The target is the KEOPS complex Pcc1-like subunit from Sulfolobaceae.

Target sequence: MIELRILSECEDAELIMRSLNVDNINLPEGMSIQIRVEGKKLEITIKMKITKPNDLMTVRNTADEILTHIKALQSSMDAIS

Starting minibinder: SEASYLENTEVFPYFDEEFREIILDELKDPKNKKKMVKLLEKYKKAKKRKSKVTLLNQIADVLEEDGADESFVEFFRFLALAKANQ

In silico complex, binder last:
Amino acid sequence: MIELRILSECEDAELIMRSLNVDNINLPEGMSIQIRVEGKKLEITIKMKITKPNDLMTVRNTADEILTHIKALQSSMDAIS
Amino acid sequence: SEASYLENTEVFPYFDEEFREIILDELKDPKNKKKMVKLLEKYKKAKKRKSKVTLLNQIADVLEEDGADESFVEFFRFLALAKANQ
């Protein structure tokens, strides 16, 4: 099993969590994602059981999408401020 | 800025014994298996971000040299990049 923990400190952690939870219903088989917010701290935990090489790309793509989403939202907040 | 989320965002990969065995089983060359055992032990002990980035890239290098499935190589390249951009 692989676990990736993504910890982000951001003004809009709750908004990011809500955005990510909308997509959380149709996870790939063998994957779980837990999202926690505590104040301005966002914690995202991706767990995946690896049974074939493509599972690694599934984890990579999921993590990359989450990181890109966080970056896009933070950039939008900077531009508005 | 492009760097703003990287400054406030950290990625922590964790590999259990089952996954470490999967990595070793993917390698065909016994010389590369020996290298990988040492790299995985070093990664487990490493504390500095820069050291972890170097080791993740070295893990990817051994997989690539061995001709392992590209998914393994790309995965460790991604982890190294994500760690470097924190």

Every structure and every shift in binding described here came from a computer model judging predicted interfaces, and none was measured.

The first variant, Y14S/F78Y, was superior to the starting design by the score. Binder position 14 paired with the target's E3 through its backbone, which serine did as well as tyrosine. On the binder's fourth helix, Y78 still lay against the target's R60 and D64, giving up A63 but adding a hydrogen bond to the D64 backbone. Nearby, binder E74 formed a salt bridge with R60. A ring with a polar tip plausibly suited this charged patch, although either change could have supplied the gain. This variant became the reference.

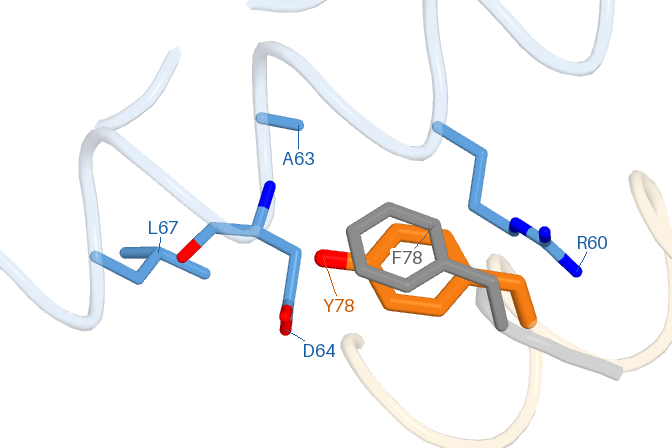
F78Y beside target R60, A63, D64 and L67, with the old side chain in gray, the new one in orange and target residues in blue. Throughout, dashed lines are the polar contacts of just the one model drawn; the text follows the consensus of the predictions, so the two can differ.

With F19I/F72L, predicted affinity fell sharply. F19, on the binder's first helix, had rested against the target's I2, I50 and L56, while F72, on the fourth, touched P53 and L56. Isoleucine picked up the target's M1, but neither replacement reached L56. Both were still hydrophobic, which suggested that this patch needed the reach of the rings too.

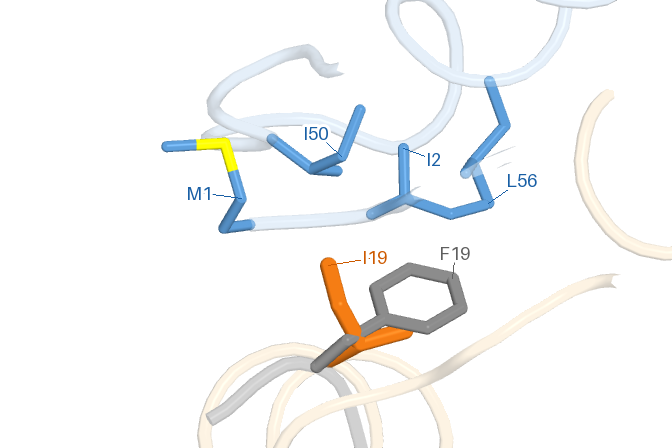
F19I with target M1, I2, I50 and L56.

T9S/F75G was far inferior to the reference by the score. Serine, on the binder's strand, kept the hydrogen bond to the target's S8 but lost threonine's packing there. F75 had covered the target's I2, L56 and V59, whereas glycine only grazed L56 and M57. Removing a whole ring from a hydrophobic surface, and putting flexible glycine in a helix, seemed the likelier source of the loss.

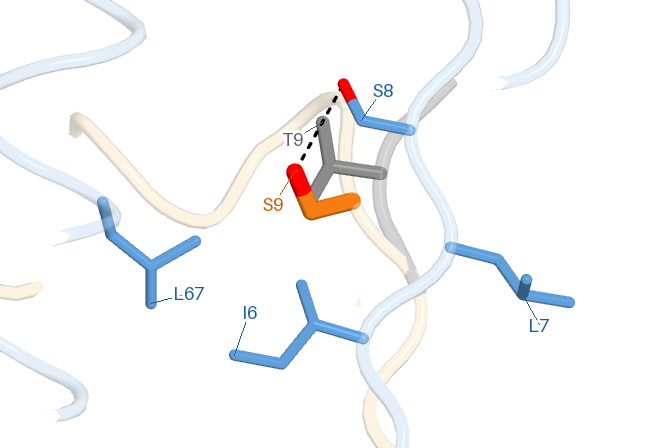
T9S with target I6, L7, S8 and L67.

Predicted affinity dropped steeply for N8Y/F19N. Binder N8, in the loop before the strand, had shared a backbone hydrogen bond with the target's E9, but tyrosine found no lasting contact. Asparagine at 19 abandoned the target's I2, I50 and L56 and instead touched M1 and bonded to its backbone. A small polar group was probably a poor substitute for a ring among those nonpolar side chains.

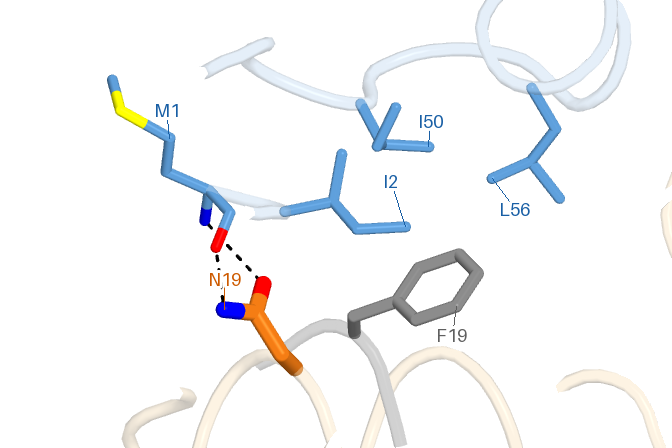
F19N with target M1, I2, I50 and L56.

L6Q/T9Q raised predicted affinity. In the binder's opening loop, L6 had leaned on the target's K71, and glutamine only brushed K71 and Q74. Binder Q9 kept both the hydrogen bond and the packing with the target's S8. The new contacts came from neighbors: binder S4 met target L67, Y5 reached target I6, and N8 added a bond to the backbone of target E9. The loop may have settled more snugly, though neither change could be credited alone. Both were carried forward with Y14S/F78Y as the new reference.

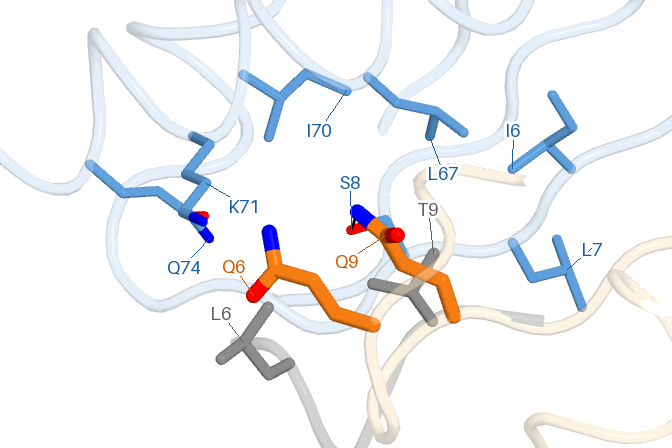
T9Q and L6Q with target I6, L7, S8, L67, I70, K71 and Q74.

By the score, N8G/Q9V was inferior to this reference. Glycine preserved the backbone pairing with the target's E9 but lost asparagine's additional bond. Valine could not hydrogen-bond to the target's S8 through its side chain and made only glancing contacts. Binder S4 and Y5 also let go of the target, so these polar residues may have helped position the loop.

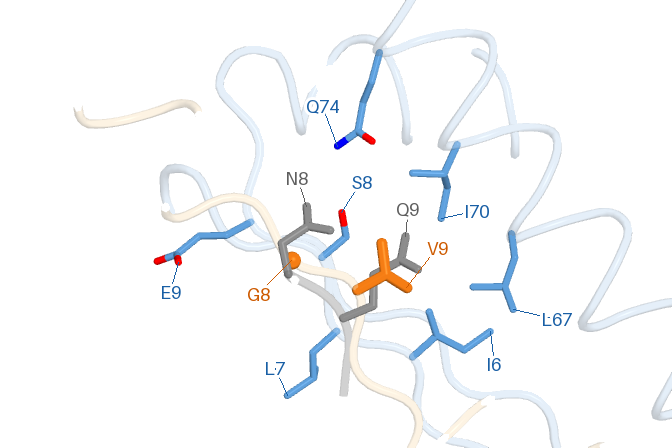
Q9V and N8G with target I6, L7, S8, E9, L67, I70 and Q74.

D16W/F75V brought a large fall in predicted affinity. Binder D16, just beyond the strand, had bonded to the backbone of the target's M1, and F75 had covered I2, L56 and V59. The variant could not be placed on the target with confidence, so its contacts were unknown. Crowding at 16 and a gap at 75 were both possible causes.

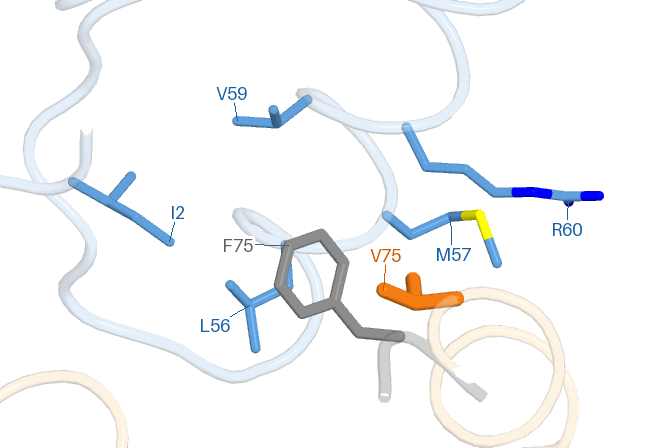
F75V with target I2, L56, M57, V59 and R60.

Predicted affinity fell with Y5K/Y78W. Binder Y5 had lain against the target's I6 and L67, while lysine made no persistent contact, and binder S4 slipped off L67 as well. Tryptophan kept the hydrogen bond to the target's D64 and spread onto L4 and A63. Whatever that broader coverage offered, it apparently did not make up for the detached loop.

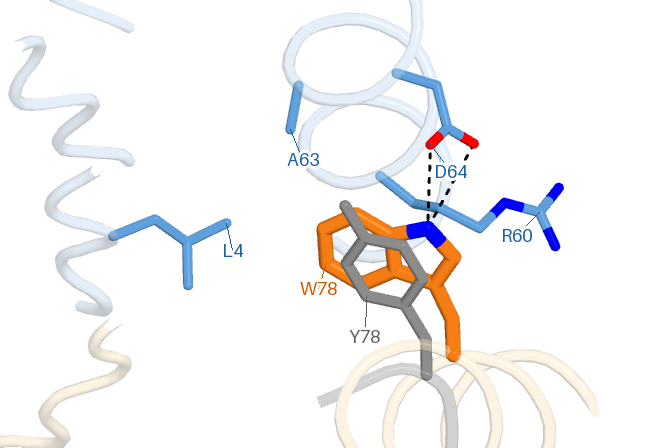
Y78W with target L4, R60, A63 and D64.

S1D/E10F also came out inferior by the score. Binder position 1 had no stable contact in either form, and position 10 kept its backbone bond to the target's L7, with no packing gained by the ring. Farther along, binder D16 lost its backbone pairing with target M1. The contacts at the changed positions did not explain the decline.

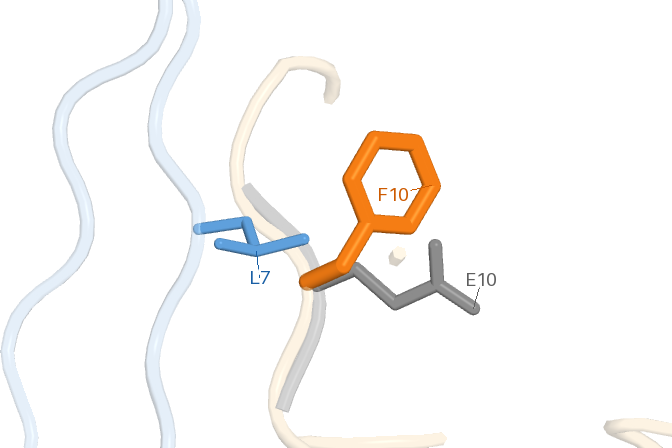
E10F with target L7.

For V11N/S71M, the fall in predicted affinity was large. Strand position 11 only skimmed the target before and after. Methionine, on the fourth helix, kept serine's contacts with the target's P53 and M57 and added N54, but binder S4 and Y5 lost their hold. Valine favors strands much more than asparagine does, so a less stable strand was one possible explanation, and excess bulk at 71 another.

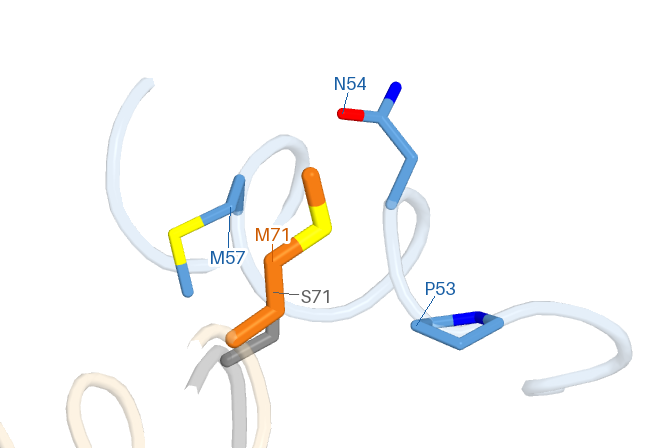
S71M with target P53, N54 and M57.

F12E/Y78F lowered predicted affinity. The F12 ring, on the binder's strand, had rested on the target's R5 and L7. Glutamate kept only the backbone bond to R5, forming no salt bridge despite the opposite charges. Restoring phenylalanine at 78 recovered contact with the target's A63 but gave up the hydrogen bond to D64. Either loss could have mattered, and binder S4 and Y5 came away too.

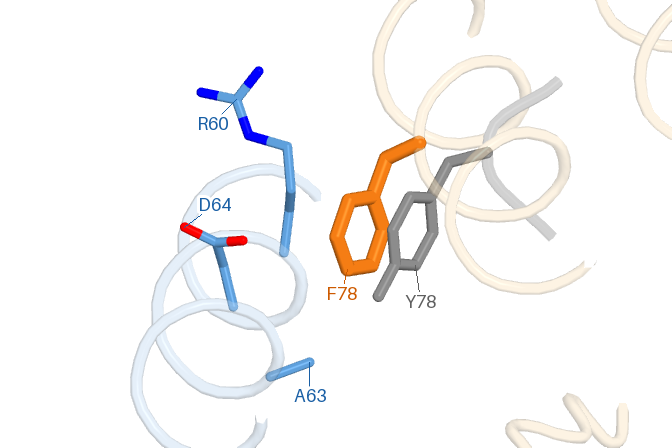
Y78F with target R60, A63 and D64.

The score placed F12Q/D16N far below the reference. Glutamine added a hydrogen bond to the target's R5 but, like glutamate, lost the packing on R5 and L7. Asparagine at 16 retained a bond to the backbone of target M1 while losing the backbone pairing and the packing there. Both polar replacements at 12 thus pointed to the value of a broad nonpolar face, though neither was tested alone.

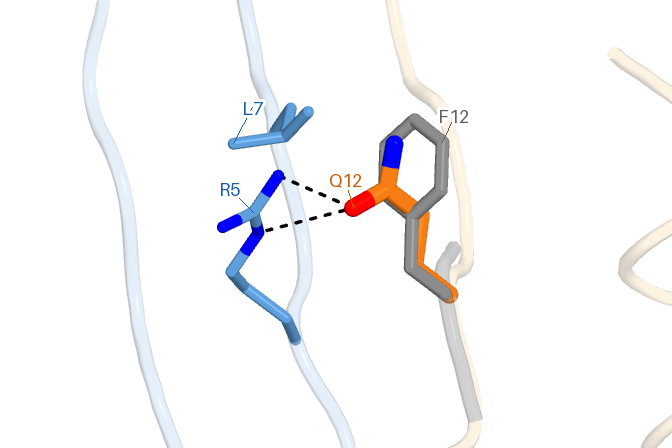
F12Q with target R5 and L7.

S14V/D69G sent predicted affinity down steeply. Valine kept the backbone bond to the target's E3 and added packing against E3 and R5, yet binder D16 lost its hydrogen bonds to target M1. In the loop before the fourth helix, glycine gave up D69's contact with the target's P53. Extra bulk at 14 may have disturbed the strand's end, or glycine may have loosened the approach to the helix.

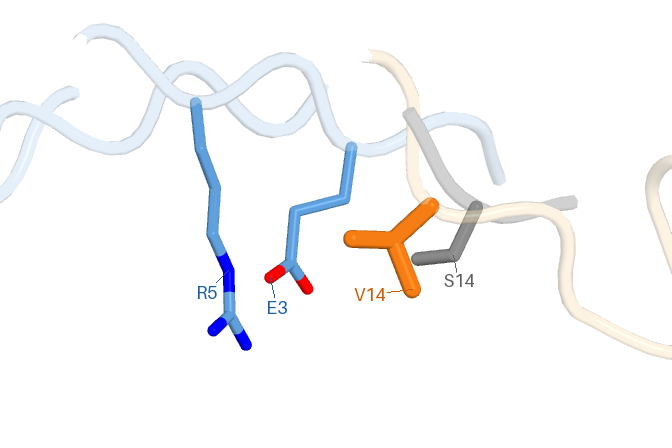
S14V with target E3 and R5.

S14Y/Y78W proved inferior by the score. The restored tyrosine packed against the target's E3, but binder D16 again lost its backbone pairing with M1. Tryptophan reached the target's L4 and A63 and still bonded to D64, though it no longer packed there. Larger side chains had touched more of the target without any net predicted benefit.

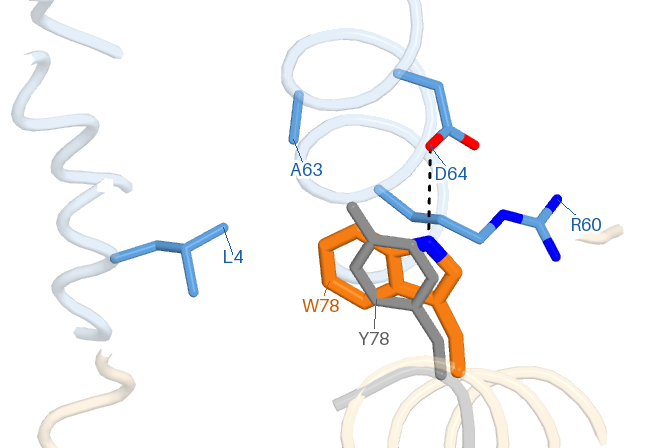
Y78W with target L4, R60, A63 and D64.

Predicted affinity declined with Y5H/E18Q. Histidine, like lysine before it, failed to keep tyrosine's contacts with the target's I6 and L67. On the first helix, E18 had been only loosely near the target, and glutamine made hydrogen bonds to the backbone of M1 and I50. Those gains were seemingly outweighed around the opening loop, where binder S4, N8 and Q9 each lost an interaction as well.

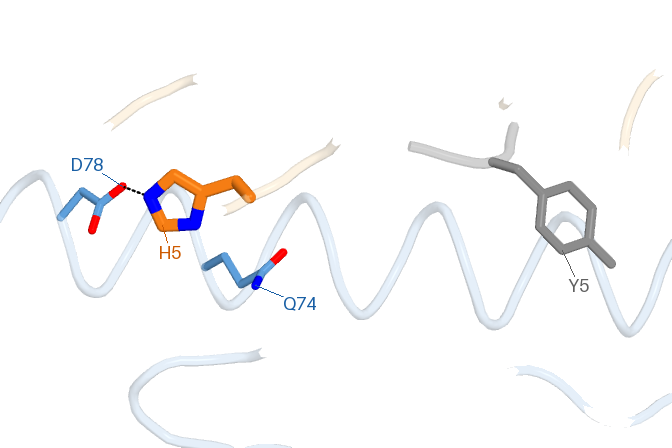
Y5H with target Q74 and D78, the old binder overlaid on the new pose.

N8K/S14F was inferior by a wide margin in the score. Lysine kept the backbone pairing with the target's E9 but lost asparagine's extra bond and formed no salt bridge. Phenylalanine packed against the target's E3 and R5, much as valine had. Binder S4 and Y5 detached, as they had in the variant with glycine at 8, consistent with asparagine helping to hold the loop in place.

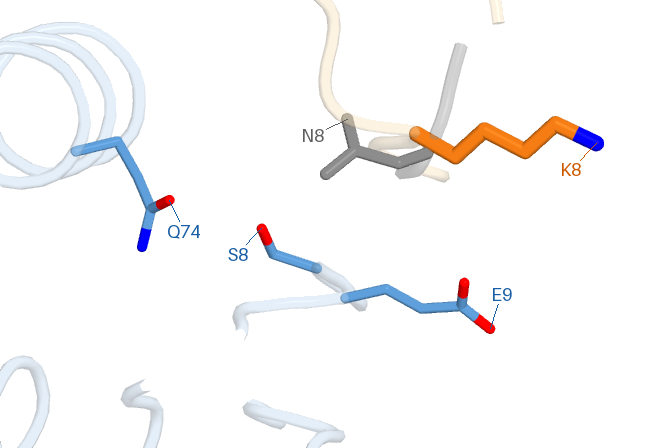
N8K with target S8, E9 and Q74.

Y5L/F72Y reduced predicted affinity. Leucine stayed on the target's L67 but traded I6 for K71, so none of the replacements at 5 had spanned I6 and L67 as tyrosine did. Y72 kept phenylalanine's contacts with the target's P53 and L56, and its hydroxyl found no partner there. Binder S4 also came off target L67, and I22 off target I50.

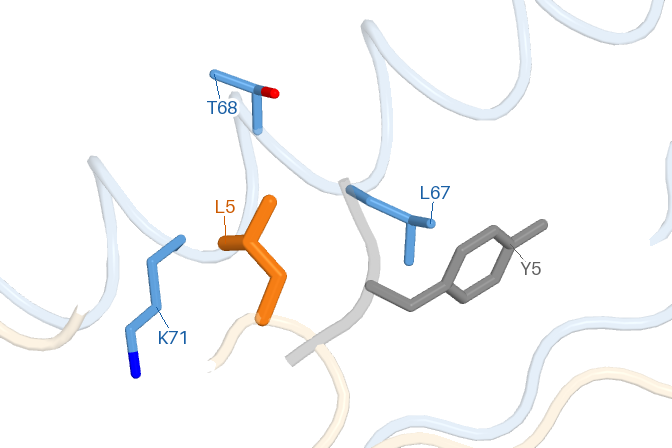
Y5L with target L67, T68 and K71, the old binder overlaid on the new pose.

With D16S/S71D, predicted affinity was essentially unchanged. Serine reproduced aspartate's bonds and packing with the target's M1, suggesting that fit mattered more than charge at 16. Aspartate at 71 stayed against the target's P53 and M57 and added a hydrogen bond to the N54 backbone, while binder I22 lost contact with target I50. The reference was retained.

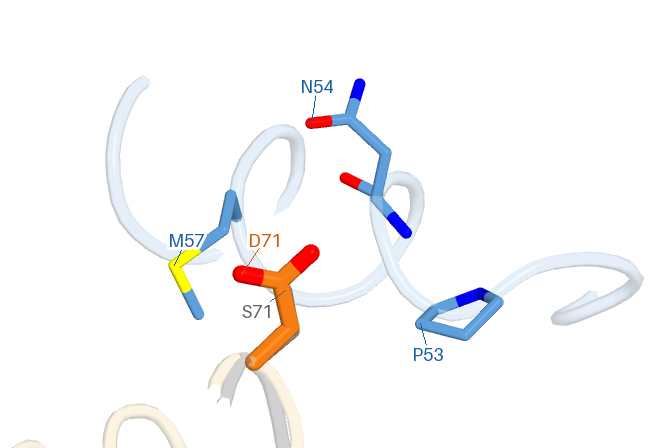
S71D with target P53, N54 and M57.

The best design overall therefore carried L6Q/T9Q/Y14S/F78Y. It was far superior to the start by the score, and its interface was predicted with confidence.

Final minibinder: SEASYQENQEVFPSFDEEFREIILDELKDPKNKKKMVKLLEKYKKAKKRKSKVTLLNQIADVLEEDGADESFVEFFRYLALAKANQ

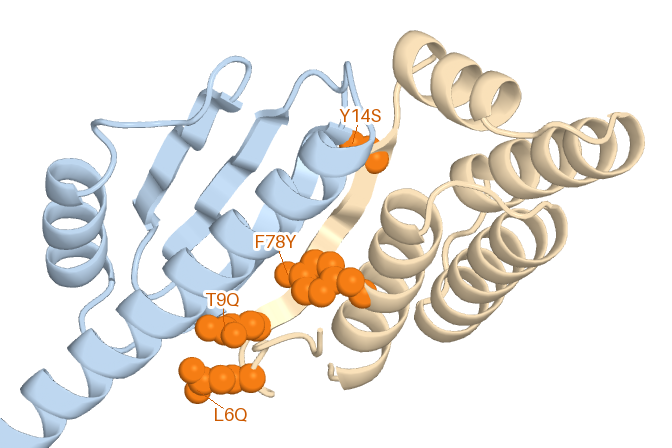
The final complex, with the target in pale blue, the binder in pale orange and the side chains that differ from the start as orange spheres.

Because changes always came in pairs, the preferences at single positions remained inferences. The predictions favored a binder whose backbone, at positions 8, 10, 12, 14 and 16, paired with the target's E9, L7, R5, E3 and M1. Along that stretch they favored asparagine at 8, glutamine at 9 beside the target's S8, phenylalanine at 12 over R5 and L7, a small serine at 14, and aspartate or serine at 16. In the opening loop, they preferred tyrosine at 5 across the target's I6 and L67, with glutamine next to it at 6.

On the helices, the predictions favored phenylalanines at binder positions 19, 72 and 75 to cover the hydrophobic surface formed by the target's I2, I50, P53, L56 and V59. At its polar border, they favored serine or aspartate at 71, and tyrosine at 78 to lie against the target's R60 and bond to D64, with binder E74 pairing with R60. They argued against shrinking the aromatic residues or making them more polar at 5, 12, 19, 72 and 75, against adding bulk at 14, 16 or 71, and against gaining a local contact at the expense of the opening loop or the pairing with the target's M1.